Mutating a nanobody against a Lentisphaerota acyl carrier protein

The target is the acyl carrier protein of a Lentisphaerota bacterium: MTLEDKVKQIVVESLHSEESQVKLESSFVNDLGADSLDLAELMMNIEDAFKDHIDDNIPESDAEKFETVGSVVEFLRSKGVPEEVN

The starting nanobody, numbered sequentially along its chain, is: QVQLVESGGGVVQTGDSLMLSCTVSGHTSSIRAMGWFRQTPRKQREFVAAIYTLGGRRIYGNSVKGRFTVSRDNAKNMVYLRMNSLKPEDTAVYFCAVSERLQYYQTEEEDYDYWGQGTQVTVSS

Predicted starting complex, target first:
Amino acid sequence: MTLEDKVKQIVVESLHSEESQVKLESSFVNDLGADSLDLAELMMNIEDAFKDHIDDNIPESDAEKFETVGSVVEFLRSKGVPEEVN
Amino acid sequence: QVQLVESGGGVVQTGDSLMLSCTVSGHTSSIRAMGWFRQTPRKQREFVAAIYTLGGRRIYGNSVKGRFTVSRDNAKNMVYLRMNSLKPEDTAVYFCAVSERLQYYQTEEEDYDYWGQGTQVTVSS
């Protein structure tokens, strides 16, 4: 599966969103209705899924940029996650 | 409303292992994270380790990573710190702490709501 598909899957599961609403441009807060607990859970799930590329935890400076699904994908690319993931 | 009691501290030699326990009692249903801090004569508490109550995520301070393991027993409301390969610089008063807030970043003193009285660990060279 692609990196985008994996991230979308995690977002659907973490935020309990409808699959059709989860697009790269979707805002976690404004479009998907995430609250602070949802965002904490999402970050934990991203960390767990990409543990091989994330050194310990996600730095606050990177997390501040997590507005949309696409911004998470971009972060993971910057950490060297390949476009084909398992 | 929450009371924490640490135990298991003592005097050990460099290279030894030691396990600390913390009994958590009172109104425990809202606890989201359980952790360990330590304090040396420099007076600031240093984050050591924490475990989340749901999902079991564990986080460690850089100085103890790979040597210390945090764990818990749900049925007994206990949290543990296993300390391997102890060094003189691990000498400190160790405090158990719990938080009622679920946060991704959970390593600051201010993130924790209830504290134990502490137990002394002394590592001889």

All structures and binding effects described here are computed predictions, not measurements.

The first round tries Leu102→Met in the nanobody's CDR3, and predicted binding is reduced. Leucine rests against the target's Leu37 and Met44, whereas the methionine variant has no reliable modelled pose. In this background, a more flexible chain may hold that greasy patch less well.

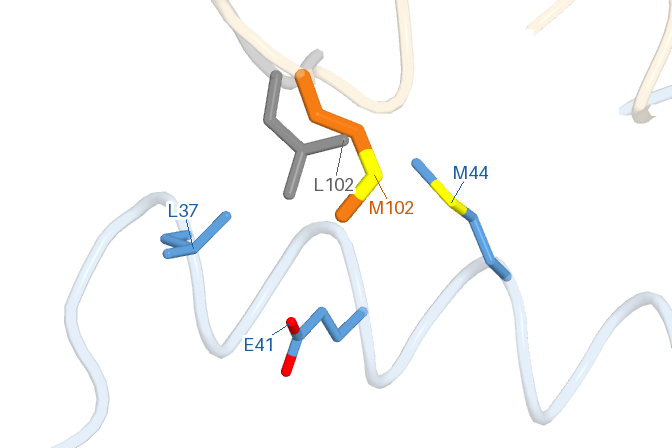
Leu102→Met beside target Leu37, Glu41 and Met44, with the old side chain gray, the new one orange and target residues blue. Here and below, any dashes link polar atoms that lie close in one sampled model; the text counts only contacts that most of the models share.

With Tyr52→Phe in CDR2, predicted affinity increases. Both rings lie against the target's Met44, so the contacts don't explain the gain, though shedding a hydroxyl may suit such a nonpolar neighbour. Phe52 is carried forward.

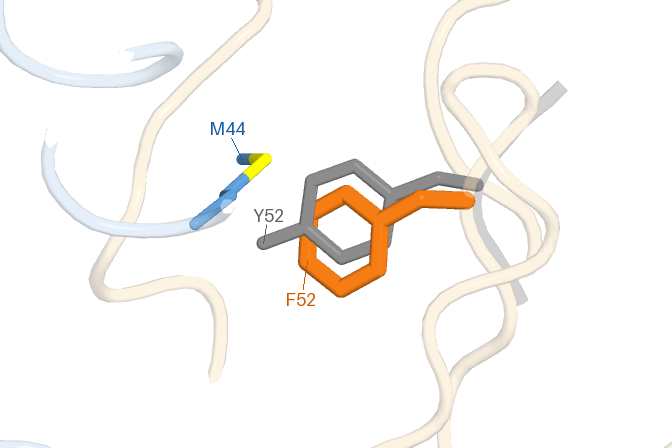
Tyr52→Phe beside target Met44.

Next come Leu54→Arg in CDR2 with Tyr105→Trp and Thr107→Asn in CDR3, and predicted binding is improved. Leu54 only grazes the target's Glu41 and Met44, but arginine leans on Met44, hydrogen bonds to Asn45 and forms a salt bridge with Asp48, a natural fit for an acidic helix.

Trp105 keeps tyrosine's hydrogen bond to the backbone of target Ile58 but loses those to Pro59 and Glu60. It sits against Asn57 and Glu60, giving up packing on Met43, Ile58, Pro59 and Ala63. Asn107 hydrogen bonds to target Glu60, where threonine had no lasting contact. Nearby, the nanobody's Leu102 gains target Ala40, and its Tyr104 trades Asn57 for Ala63. The credit can't be divided, and all three mutations join the running best.

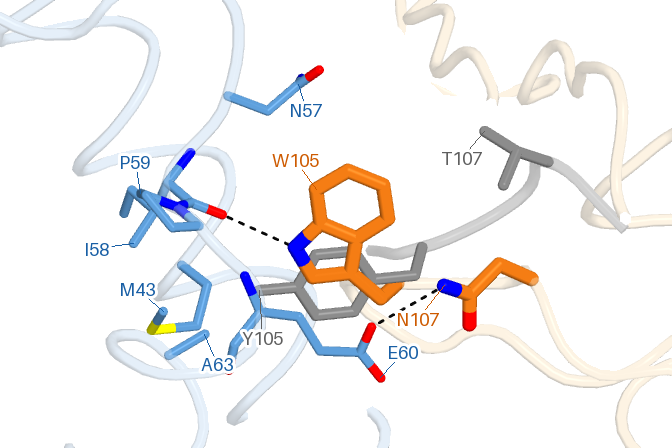
Tyr105→Trp and Thr107→Asn among target Met43, Asn57, Ile58, Pro59, Glu60 and Ala63.

Asn107→Lys follows, and predicted affinity decreases sharply. Lysine might seem a good partner for the target's Glu60, but it finds no steady contact, and asparagine's hydrogen bond is gone. The nanobody's Trp105 picks up target Pro59, while Leu102 loses Ala40 and Tyr104 loses Ala63. A short polar side chain probably seats the loop better.

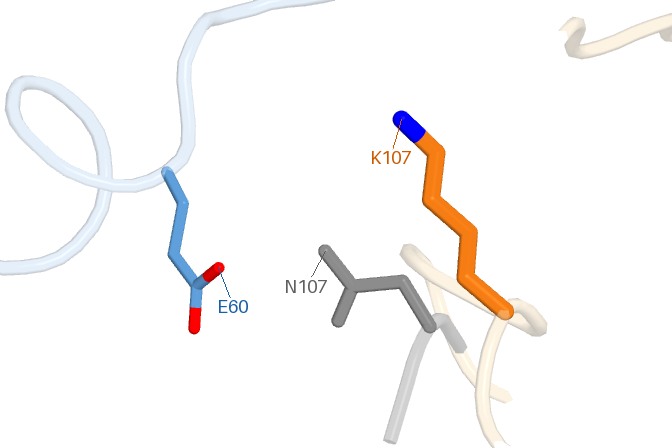
Asn107→Lys near target Glu60.

After Tyr104→Gly in CDR3, predicted binding is greatly reduced. The tyrosine nestles among the target's Met43, Met44, Glu47, Ile58 and Ala63, and hydrogen bonds to Glu47 and the Ile58 backbone. Glycine has no side chain to fill that space, and no dependable pose emerges.

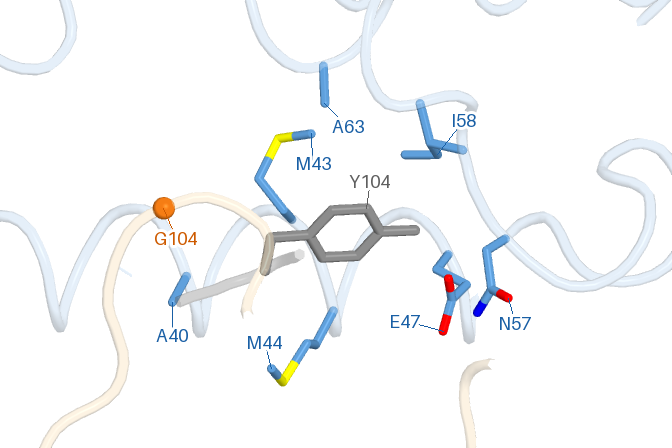
Tyr104→Gly, overlaid on the earlier pose, with target Met43, Met44, Glu47 and Ile58.

Combining Phe52→Asn, Leu102→Tyr and Gln103→Gly brings a large decrease in predicted affinity. In the running best, Phe52 covers target Met44, Leu102 touches Leu37, Ala40 and Met44, and Gln103 just brushes Ala40 and Met44. The variant can't be placed with confidence. Lost nonpolar packing, a bulky ring or a looser CDR3 could each be responsible.

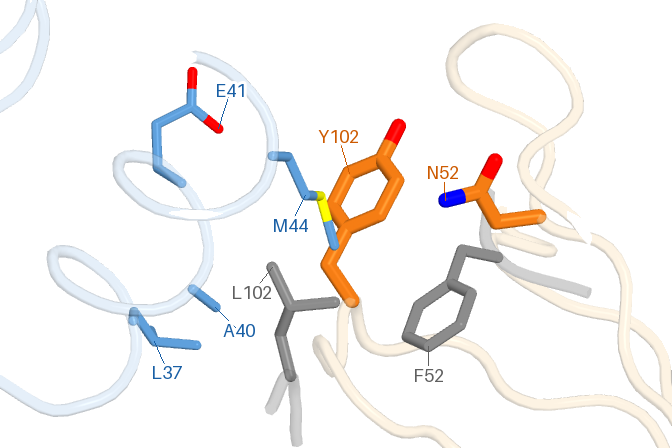
Leu102→Tyr and Phe52→Asn near target Leu37, Ala40, Glu41 and Met44.

For Tyr104→Ala, predicted binding is heavily reduced, and the pose is uncertain. A methyl group presumably can't span the space between the target's Met43, Met44 and Ile58, and it offers Glu47 no hydrogen bond.

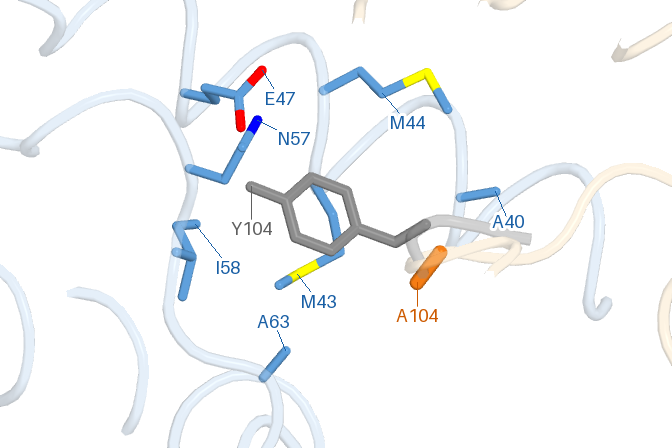
Tyr104→Ala, overlaid on the earlier pose, with target Met43, Met44, Glu47 and Ile58.

The next round makes Arg54→Val, Gln103→Leu and Asn107→Ser, and predicted affinity decreases steeply. Valine can't reproduce arginine's bonds to the target's Asn45 and Asp48, serine may fall short of Glu60, and leucine replaces a polar residue at the edge of the interface. With no trustworthy pose, the blame can't be assigned.

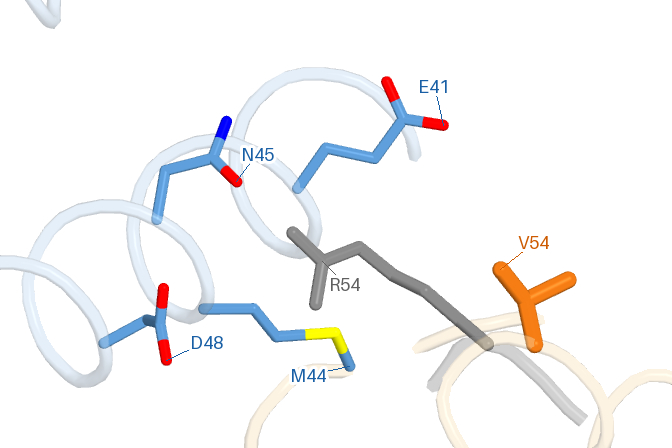
Arg54→Val near target Glu41, Met44, Asn45 and Asp48.

Phe52→Met, Tyr104→Phe and Trp105→Tyr together leave predicted binding much reduced, without a settled pose. Phe104 keeps the ring but lacks the hydroxyl for bonding to target Glu47, which makes it a suspect. However, the ring against target Met44 is also removed, and the tryptophan beside Asn57 and Glu60 is replaced, so this doesn't isolate the hydroxyl.

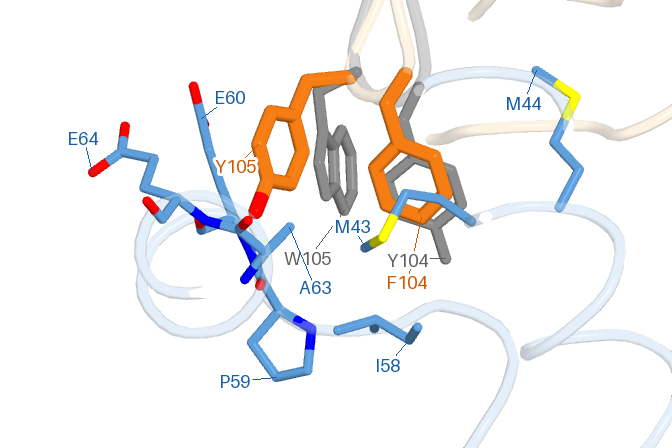
Tyr104→Phe and Trp105→Tyr, overlaid on the earlier pose, near target Met43, Met44, Ile58 and Glu60.

With Arg58→Thr in CDR2, predicted affinity increases. Arginine hardly meets the target's Asn57, while threonine hydrogen bonds to it through its own backbone. A compact, beta-branched residue may help position that stretch of main chain. Thr58 enters the running best.

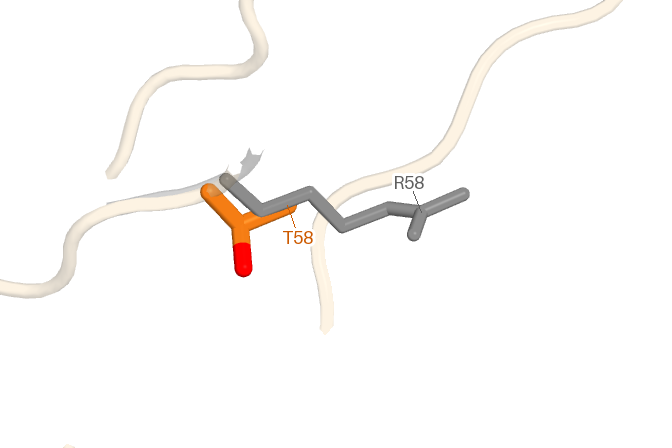
Arg58→Thr, with no target residue close enough to draw.

Then come Arg32→Ser in CDR1, Thr58→Ser and Asn107→Leu, and predicted binding is strongly reduced. Beforehand, Arg32 skims the target's Leu37, Thr58 bonds to Asn57 and Asn107 to Glu60; afterwards, no pose is convincing. Leucine's side chain can't hydrogen bond and serine lacks threonine's branch, but no single cause can be picked out.

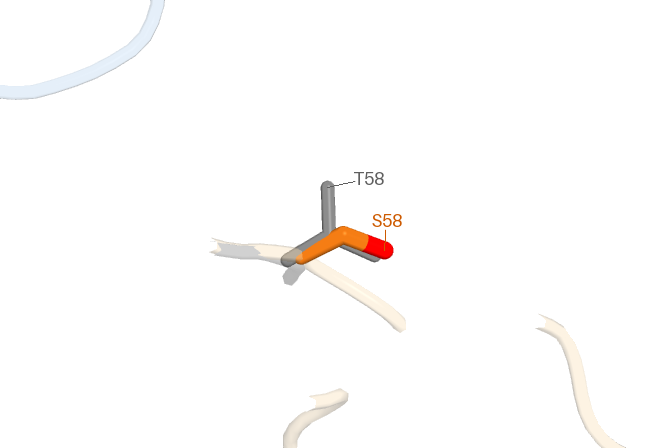
Thr58→Ser, overlaid on the earlier pose, with no target residue close enough to draw.

Tyr104→Leu gives a large decrease in predicted affinity and no credible pose. Leucine is greasy enough for the target's Met43, Met44 and Ile58, but has neither a flat ring nor a polar tip for Glu47. Hydrophobicity alone seems insufficient.

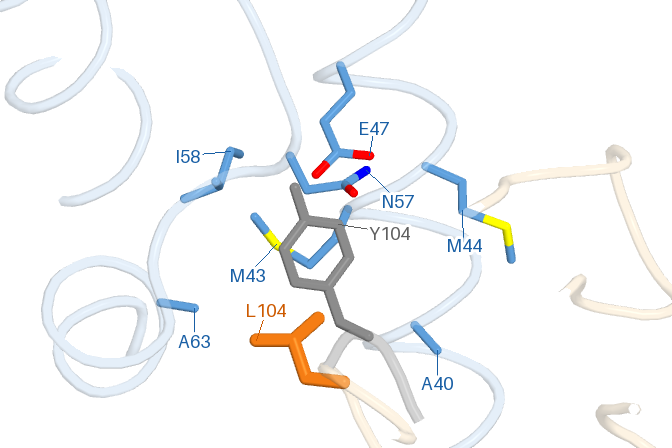
Tyr104→Leu among target Met43, Met44, Glu47 and Ile58.

On Tyr104→Thr, predicted binding is severely reduced, and the pose is unresolved. Threonine has a hydroxyl, but likely holds it too near the main chain to reach the target's Glu47 and Ile58. The site appears to need tyrosine's bulk and reach together.

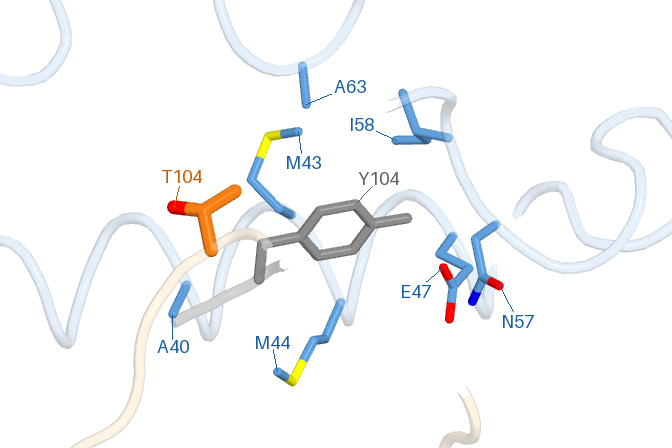
Tyr104→Thr, overlaid on the earlier pose, with target Met43, Met44, Glu47 and Ile58.

Thr58→Val leaves predicted binding essentially unchanged. Valine has nearly the same shape and keeps the backbone hydrogen bond to the target's Asn57, suggesting that threonine's hydroxyl is dispensable. The running best retains Thr58.

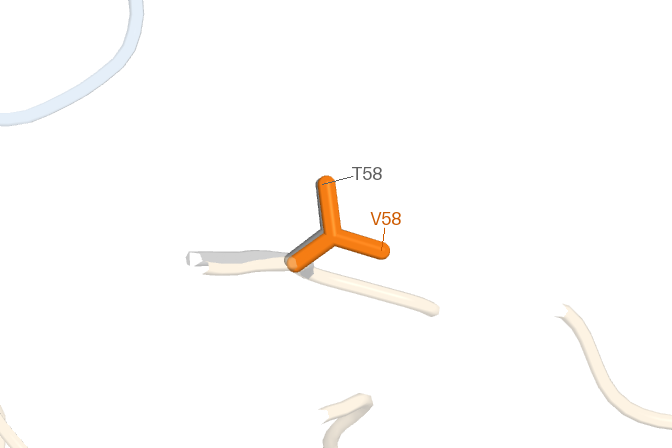
Thr58→Val, with no target residue close enough to draw.

When Gln103→Thr is made alone, predicted affinity decreases greatly and no firm pose is found. Glutamine only brushes the target's Ala40 and Met44, so its contacts don't account for this. It may support the shape of CDR3, which would also fit the losses in the combinations containing Gly103 or Leu103.

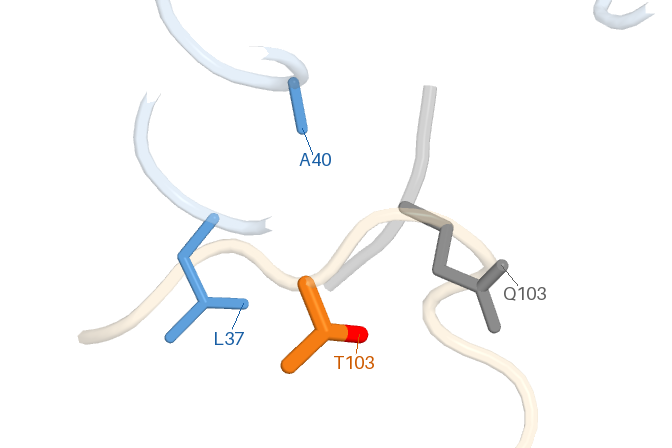
Gln103→Thr near target Leu37 and Ala40.

With Leu102→Ile, predicted binding is much reduced. Isoleucine still touches the target's Leu37 and Met44 but loses Ala40. The nanobody's Tyr104 exchanges target Ala63 for Ala40, and Asn107 loses its bond to Glu60. The nanobody's Glu108 is no longer close to the like-charged Glu60, but that apparently doesn't compensate. Branching next to the backbone may shift the whole loop.

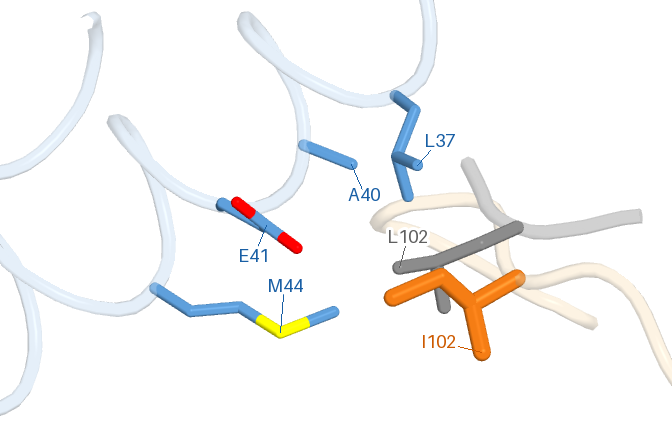
Leu102→Ile beside target Leu37, Ala40, Glu41 and Met44.

Leu102→Met is tried on the current running best, and predicted affinity increases. Methionine keeps leucine's contacts with the target's Leu37, Ala40 and Met44 and extends to Glu41, while the nanobody's Arg32 settles against Leu37. The same mutation lowered predicted binding in the first round, so the intervening changes probably position the loop where a longer, flexible chain can fit. Met102 is kept.

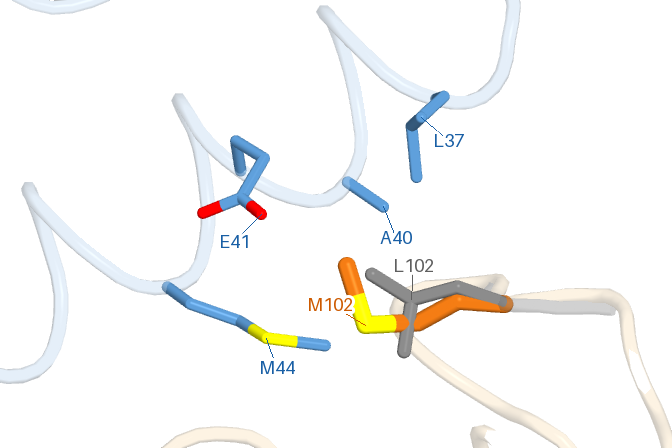
Leu102→Met beside target Leu37, Ala40, Glu41 and Met44.

The overall best carries Tyr52→Phe, Leu54→Arg, Arg58→Thr, Leu102→Met, Tyr105→Trp and Thr107→Asn. Its predicted binding is greatly improved over the start, and its interface is modelled with confidence.

The final sequence is: QVQLVESGGGVVQTGDSLMLSCTVSGHTSSIRAMGWFRQTPRKQREFVAAIFTRGGRTIYGNSVKGRFTVSRDNAKNMVYLRMNSLKPEDTAVYFCAVSERMQYWQNEEEDYDYWGQGTQVTVSS

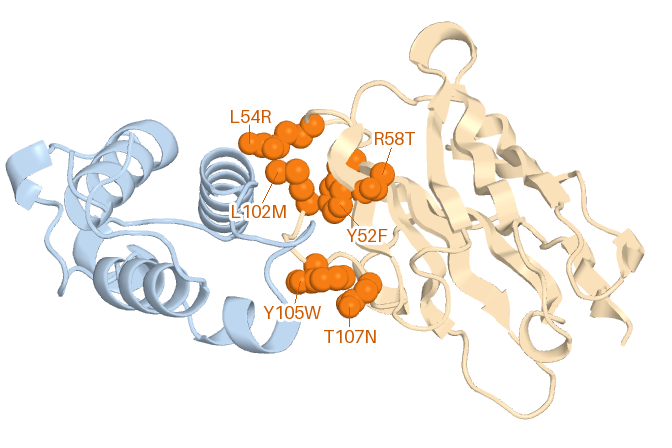
The final complex, with the target pale blue, the nanobody pale orange and side chains that differ from the start as orange spheres.

For this target, the predictions favor nonpolar cover around its Met44, ringed by polar partners. The nanobody needs tyrosine at 104, packing between the target's helices and loop and bonding to Glu47 and the Ile58 backbone. Phenylalanine suits 52, against target Met44. Position 102 prefers leucine or methionine over the target's Leu37, Ala40 and Met44, with the choice depending on the surrounding mutations.

Around that core, the favored design meets the target's acids with positive charges: Arg54 pairs with Glu41 and Asp48, Arg57 with Glu47, and framework Lys65 with Asp56, though the latter two pairs are never varied. Along the target's loop, it uses threonine or valine at 58 for a backbone bond to Asn57, Trp105 for the Ile58 backbone and Asn107 for Glu60.

The predictions argue against smaller or nonaromatic residues at 104, beta-branched ones at 102 and 103, and lysine at 107 despite the acid next to it. Gln103 is best left alone, even though it scarcely touches the target.